# Reading a nanobody interface on a 4Fe-4S domain-containing protein, one change at a time

The target is a 4Fe-4S domain-containing protein from Chloroflexota.

Target sequence: MSDNDLLCHGFTITHVLDCLADPTKNRVIAEFSNDISPVFPYLNAILPNLMYNPGANTVTIKREWRILTFYPHVAVMAKVDGAEDAAVQLEWFQDLCNDTWQQREEISPCHEKRKLLGPLDVYRLLPKLNCKACGEATCMAFAFGLLLGSHHLSECARLQENAFVEGGRRLAELLG

Starting binder, a nanobody numbered sequentially along the chain shown: EVQLVESGGGLVQAGGSLRLSCVASGISFRLFNMAWYRQPPGNERDWVATIKIKKTEYADSVKGRFTVSRDNAKNTLYLQMNSLEPEDTATYYCWDRYRDIWGQGTLVTVSS

Folding the sequences together gives this model.
Amino acid sequence: MSDNDLLCHGFTITHVLDCLADPTKNRVIAEFSNDISPVFPYLNAILPNLMYNPGANTVTIKREWRILTFYPHVAVMAKVDGAEDAAVQLEWFQDLCNDTWQQREEISPCHEKRKLLGPLDVYRLLPKLNCKACGEATCMAFAFGLLLGSHHLSECARLQENAFVEGGRRLAELLG
Amino acid sequence: EVQLVESGGGLVQAGGSLRLSCVASGISFRLFNMAWYRQPPGNERDWVATIKIKKTEYADSVKGRFTVSRDNAKNTLYLQMNSLEPEDTATYYCWDRYRDIWGQGTLVTVSS
């Protein structure tokens, strides 16, 4: 792999501050040597727990208790265990950016803020027969149960039928 | 979410071969910085092999005997283990670095 395929060339920690929300932790600020934001839509496409804000041109990632916010040239890392911990998180993010960038031709970037999965999104993919075999009075109630974890997709046997198998496949992808 | 499930472990005589599989489920298996680790009985978890986009790396103890590979169409990571030795006895785990998830492990026992 040549250095010409690298997007993120390095970072420097510039500030180590007290974390106002948790005085046992720090807020650490770092600067990237170049604009890393071109990778953000690609990260948005492949990381299910990433929060992409295209209007602010930022991505936010929670890693355990840490809240990591990345701007085109800056990282703001909250609730980290000092500069050493922040450096570990920055190295991780740099590697992620560069690996994603090198694979970008195989990724369909998502330039929009990803919609949170709601009950209607699940319901649209269910059979909508309200057959009650899953134990719920309606497929909408089952959709709520799937999101809340009180039901499993296998409880809807109708998803095995040809007319509904595509919806079932997509639900398995969306719900994990 | 992404889940990793290893399989293919078992009992094998020294000199034999096994192929381990790690099946990933979830949105996408892109960004393949994946690794195999192993934990011998009563010991720490040791790095075995890493597969990146265009590169593979191996621990010195397994170089030339083990090969890591990936089938993106099946969302599956493989570890081909040849010329197995009793010292290779361990529970083998796959790991996704960027999503920081581990499989549950598959036990490999190599008898002399």

Every structure and every binding outcome described here was computed, and none was measured.

## The second loop: position 52

We begin in CDR2, the binder's second loop, with K52G. This variant came out better than the starting design: predicted affinity increased, and G52 was carried forward into the reference. Now look for the reason at the interface, and there is little to find. K52 had no steady contact with the target, and neither did G52. The change removed a long, positively charged side chain and left almost nothing in its place, yet the contacts do not explain the gain.

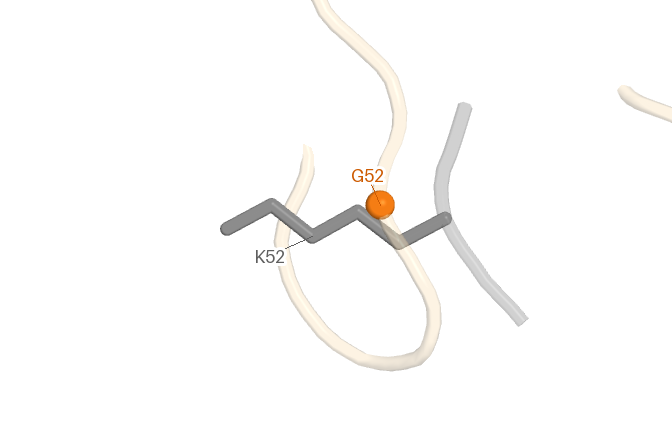
Close-up of K52G, with the old side chain in gray and the new one in orange; target residues would be blue, but none is close enough to be drawn. Only one of the repeated predictions is pictured each time, with dashes for its possible hydrogen bonds; only those that persist from model to model count as bonds in the text.

## The third loop: position 98

Next, CDR3, and the change Y98I. Predicted affinity decreased sharply, so the reference kept its tyrosine. In the reference, Y98 lay against W92, D95, L96 and D99, all on one helix of the target. Its side chain also hydrogen-bonded to D99 and to the backbone of D95 and L96. With I98, the model no longer settled on a dependable placement, so there are no new contacts to read. A likely reason is that isoleucine has neither an aromatic ring nor a hydroxyl, and so could not replace either half of what tyrosine did.

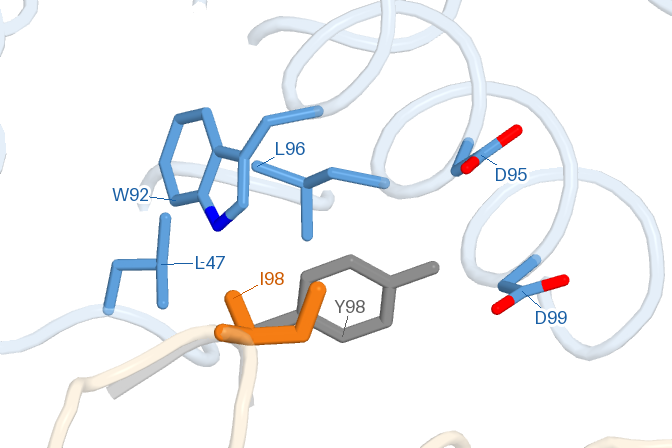
Close-up of Y98I, with the variant laid onto the earlier design's pose and the target's L47, W92, D95, L96 and D99 drawn.

The following variant touched two loops at once: R30L/F32I/Y98F. It was expected to hurt binding, clearly though not as severely as Y98I, and the reference stood. F98 still lay against the target's W92, D95, L96 and D99, but all of the tyrosine's hydrogen bonds were gone. In CDR1, R30 had formed a salt bridge with the target's E106; L30 could offer only nonpolar contact with Q103, E106 and I107. F32 had touched I46, T100 and Q103, whereas I32 touched only D99. Elsewhere, the binder's N33 gained a hydrogen bond to D99, and K54 lost its contact with the target's M1. The lost polar bonds may account for the drop, but with three changes made together, no single one can be blamed.

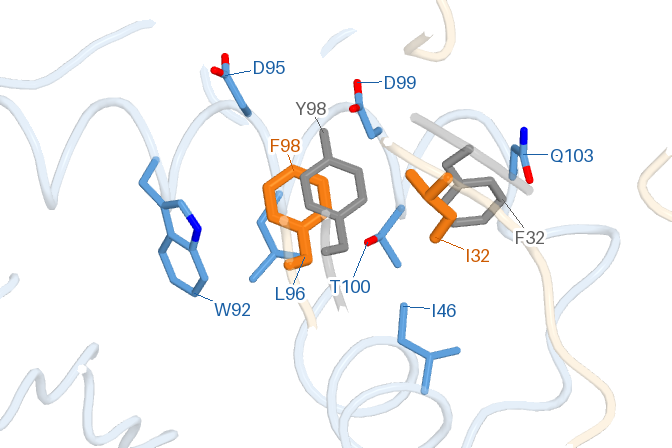
Close-up of Y98F and F32I, with the target's I46, W92, D95, L96, D99, T100 and Q103 drawn.

What about a larger ring? Y98W was the next change, and it too was predicted to weaken binding severely; Y98 stayed. The reference tyrosine combined ring contacts along the target's helix with hydrogen bonds to D99 and to the backbone of D95 and L96. For W98 the model gave no placement firm enough to interpret. Tryptophan is aromatic, but it is bulkier than tyrosine and has no hydroxyl, so size, the missing group or both may have been at fault.

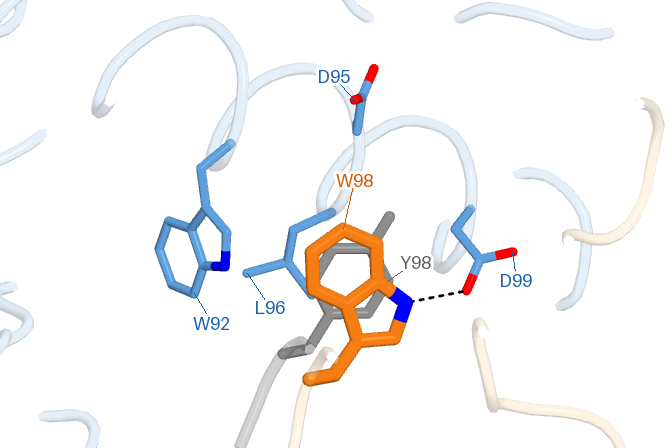
Close-up of Y98W, with the target's W92, D95, L96 and D99 drawn.

## The third loop: position 97 and its surroundings

One residue earlier in CDR3 came R97M. Predicted affinity fell steeply, and the reference was unchanged. R97 had been doing several jobs: its side chain formed a salt bridge with the target's D95, the residue lay against W92 and D95, and its own backbone hydrogen-bonded to W92. The variant's placement was too uncertain to show what M97 did instead. Methionine is long but uncharged, so losing the charge pairing with D95 is a reasonable inference for the damage.

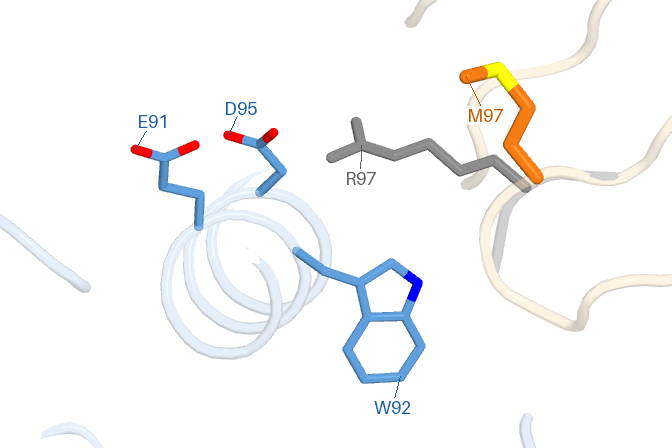
Close-up of R97M, with the variant laid onto the earlier design's pose and the target's E91, W92 and D95 drawn.

Then came F29W/R30Y/Y98L, spanning CDR1 and CDR3. This variant was expected to hurt binding badly, and none of its changes was kept. Before them, F29 had no steady contact with the target, R30 paired with E106, and Y98 held its familiar place against W92, D95, L96 and D99. Afterwards the model offered no reliable position for any of the three new side chains. The loss of tyrosine's hydrogen bonds probably mattered, but this variant alone cannot separate that from the other two changes.

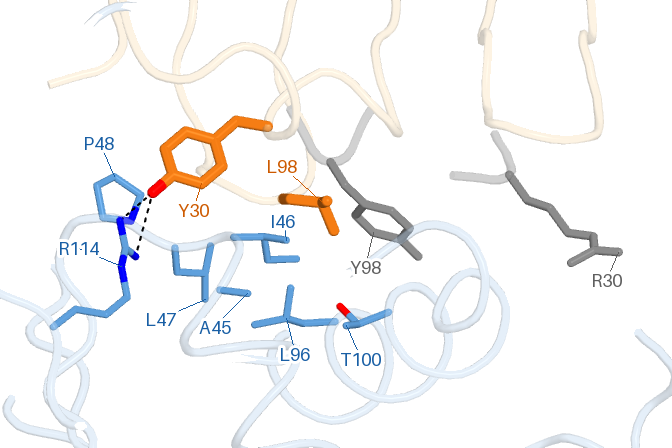
Close-up of Y98L and R30Y, with the target's A45, I46, L47, P48, L96, T100 and R114 drawn.

Back at position 97, the change was R97L. Its predicted effect was another large decrease in affinity, and R97 remained in the reference. The starting contacts were those we have just met: the salt bridge with the target's D95, contact with W92 and D95, and the backbone hydrogen bond to W92. With L97, no trustworthy arrangement emerged. Leucine, like methionine, is nonpolar and cannot answer the negative charge of D95, which would fit the result.

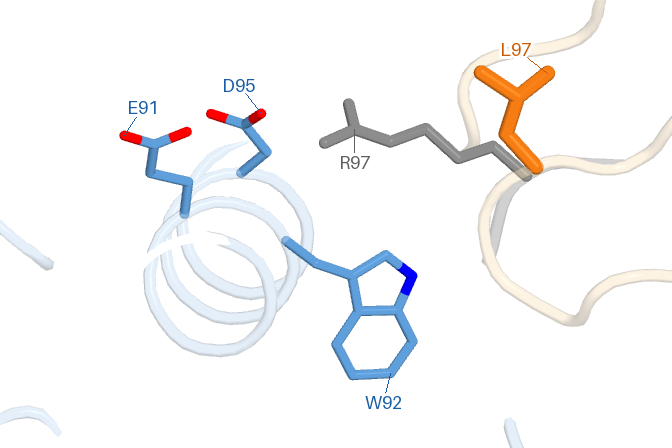
Close-up of R97L, with the variant laid onto the earlier design's pose and the target's E91, W92 and D95 drawn.

## The first loop: positions 29 and 32

In CDR1, F29Y was tried by itself. Predicted affinity was essentially unchanged, and the reference kept F29. Neither the phenylalanine nor the tyrosine made steady contact with the target. The added hydroxyl seems to have had nothing on the target to work with, which agrees with the flat result.

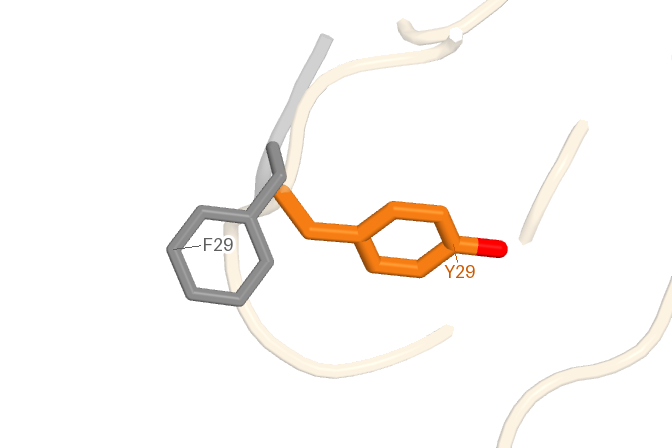
Close-up of F29Y, with the old binder laid onto the new pose; no target residue is close enough to be drawn.

Three residues along the same loop, F32L was next. Here predicted affinity increased, and L32 joined G52 in the reference. F32 had touched the target's I46, T100 and Q103. L32 kept T100 and Q103, gave up I46, and gained contact with D99. The smaller nonpolar side chain may simply have fitted this part of the helix better than the bulky ring did.

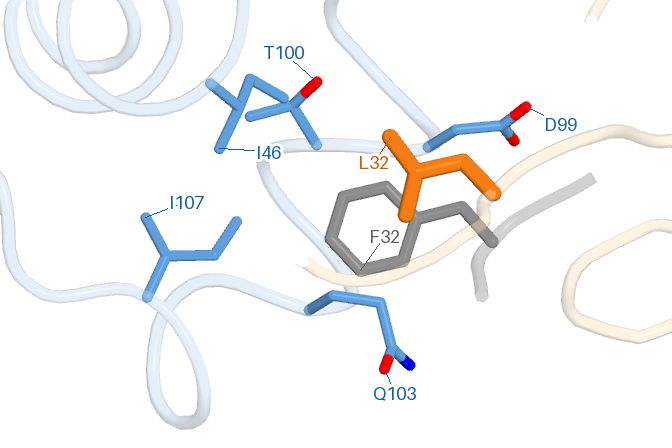
Close-up of F32L, with the target's I46, D99, T100, Q103 and I107 drawn.

## The third loop's far end, and CDR2 again

Further along CDR3 the change was D100E. It was expected to help, and E100 was carried forward. D100 had made no steady contact with the target. E100 formed a salt bridge with R63, which sits on a strand of the target, and the neighboring binder residue R99 also came to rest against P48. Both acids carry a negative charge, but glutamate is longer by one carbon, and that extra reach probably let it meet R63.

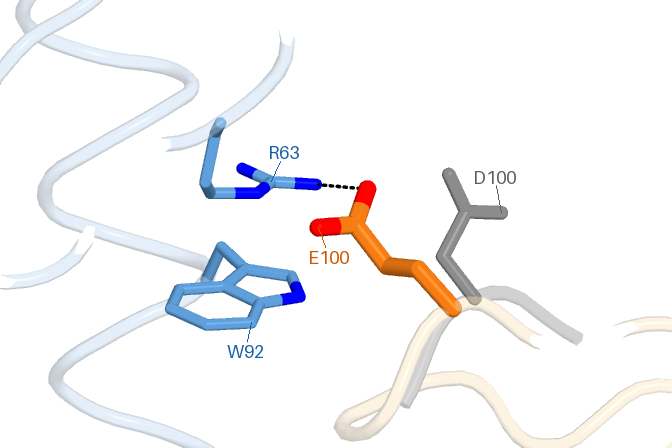
Close-up of D100E, with the target's R63 and W92 drawn.

With that reference in hand, the next variant was G52K/K54R/E100D, which put the starting residues back at positions 52 and 100. Predicted affinity dropped heavily, and the reference held. D100 no longer reached R63, so the salt bridge disappeared. K52 again made no steady contact, and R54 lost the touch that K54 had with the target's M1. The whole predicted pose also shifted: R30 exchanged its hydrogen bond to Q103 for one to the backbone of E106, L32 lost T100, and R99 lost P48. Losing the charge pair with R63 probably contributed, but the three changes cannot be told apart.

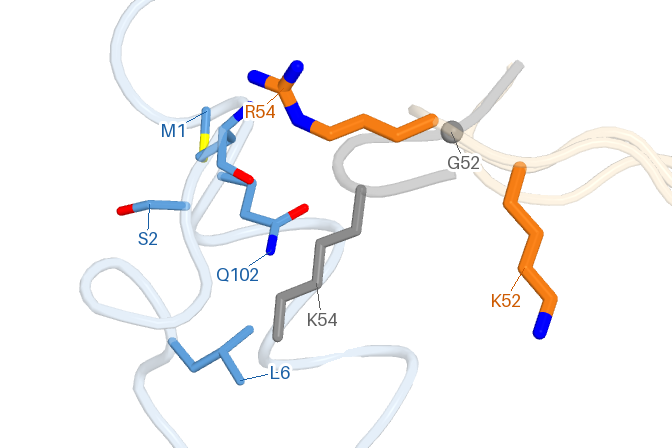
Close-up of K54R and G52K, with the target's M1, S2, L6 and Q102 drawn.

Position 97 returned with R97H. This was predicted to hurt binding greatly, so arginine stayed once more. This time there was a contact to read: H97 still lay against the target's W92. Gone were the salt bridge with D95, the contact with D95 and the backbone hydrogen bond to W92. Histidine is shorter than arginine and often uncharged, which could explain why touching W92 was not enough.

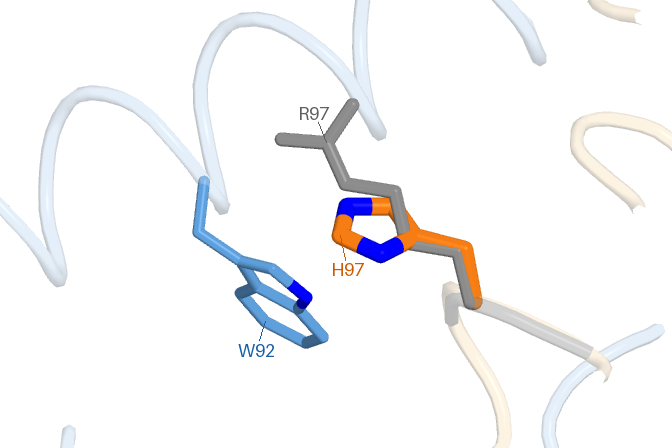
Close-up of R97H, with the old binder laid onto the new pose and the target's W92 drawn.

## Across the loops

Next came R30D/L32Y/R97G, two changes in CDR1 and one in CDR3. The computed outcome was a large loss of affinity, and all three were dropped. In the reference, R30 hydrogen-bonded to the target's Q103 and touched E106 and I107; L32 lay against D99, T100 and Q103; and R97 kept its contacts with W92 and D95. The variant had no placement solid enough to compare. D30 would have put a negative charge near E106, and G97 had no side chain to pair with D95. Either could have hurt, but the shares remain unknown.

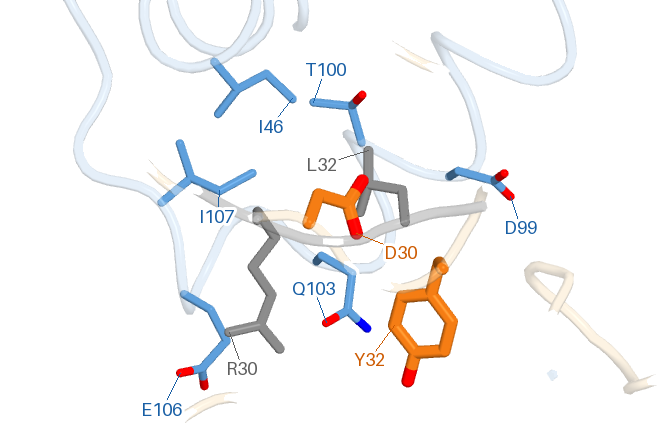
Close-up of L32Y and R30D, with the variant laid onto the earlier design's pose and the target's I46, D99, T100, Q103, E106 and I107 drawn.

The next variant was I27F/R30V/K54N, joining CDR1 to CDR2. Predicted affinity increased, and all three changes entered the reference. I27 had made no steady contact, while F27 lay against the target's A45, I46, L47, P48 and R114. V30 kept only a faint touch on E106 and I107, without R30's hydrogen bond to Q103. N54 traded K54's contact with M1 for a hydrogen bond to Q102, and R99 lost its contact with P48. The broad new surface under the F27 ring is a plausible source of the gain, though the changes were never tested separately.

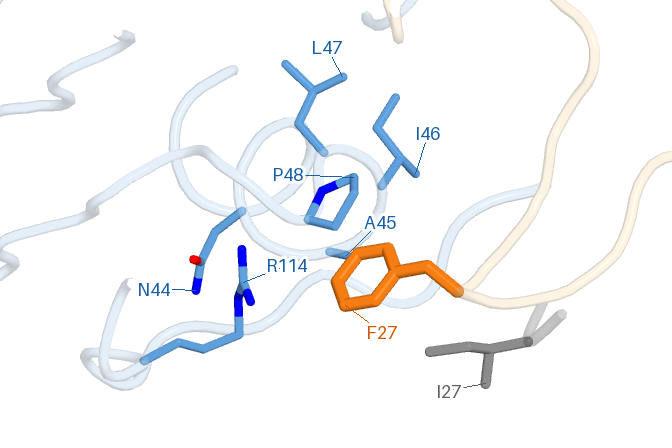
Close-up of I27F, with the old binder laid onto the new pose and the target's N44, A45, I46, L47, P48 and R114 drawn.

Finally, Y98L was tried alone. It was expected to weaken binding drastically, and Y98 kept its place. The reference tyrosine still touched W92, D95, L96 and D99 and still made its hydrogen bonds to D99 and to the backbone of D95 and L96. L98 gave no dependable pose. Leucine is nonpolar and has no ring, so it could not supply those bonds or the aromatic contact.

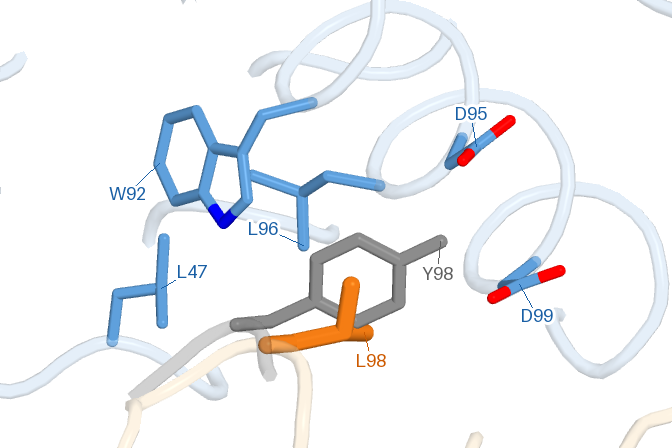
Close-up of Y98L, with the target's L47, W92, D95, L96 and D99 drawn.

## The assembled design

The overall best was therefore the variant that brought in F27, V30 and N54, on top of G52, L32 and E100. It was predicted to bind far better than the starting design.

Final binder: EVQLVESGGGLVQAGGSLRLSCVASGFSFVLLNMAWYRQPPGNERDWVATIGINKTEYADSVKGRFTVSRDNAKNTLYLQMNSLEPEDTATYYCWDRYREIWGQGTLVTVSS

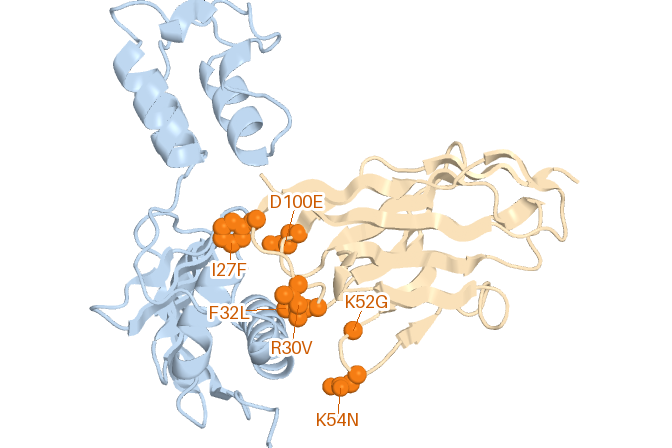
The whole final complex, with the target in pale blue, the binder in pale orange, and the side chains that differ from the start shown as orange spheres.

## What this target wants from a binder

The predictions favor a CDR3 anchored on the target helix that carries W92, D95, L96 and D99. Position 98 should be tyrosine, offering a ring and a hydroxyl together: I, W and L each hurt badly alone, and F appeared only in a losing combination. Position 97 should be arginine, with its positive charge facing D95; M, L and H all failed alone, H even while touching W92. At position 100, a negative charge with glutamate's reach is favored, to meet R63.

In CDR1, a medium-sized nonpolar side chain suits position 32. Leucine beat phenylalanine directly, while I and Y were seen only in combinations that lost. An aromatic at position 27 looks promising against A45, I46, L47, P48 and R114, but it arrived with two other changes. Position 30 remains open, since every change there came with others. Position 29 made no contact as F or Y, and swapping them changed nothing.

In CDR2, glycine is favored at position 52 for reasons the contacts do not show, and asparagine at 54 is a tentative choice, with its hydrogen bond to Q102. Above all, the predictions advise against giving up the charge at 97 or the hydroxyl-bearing ring at 98.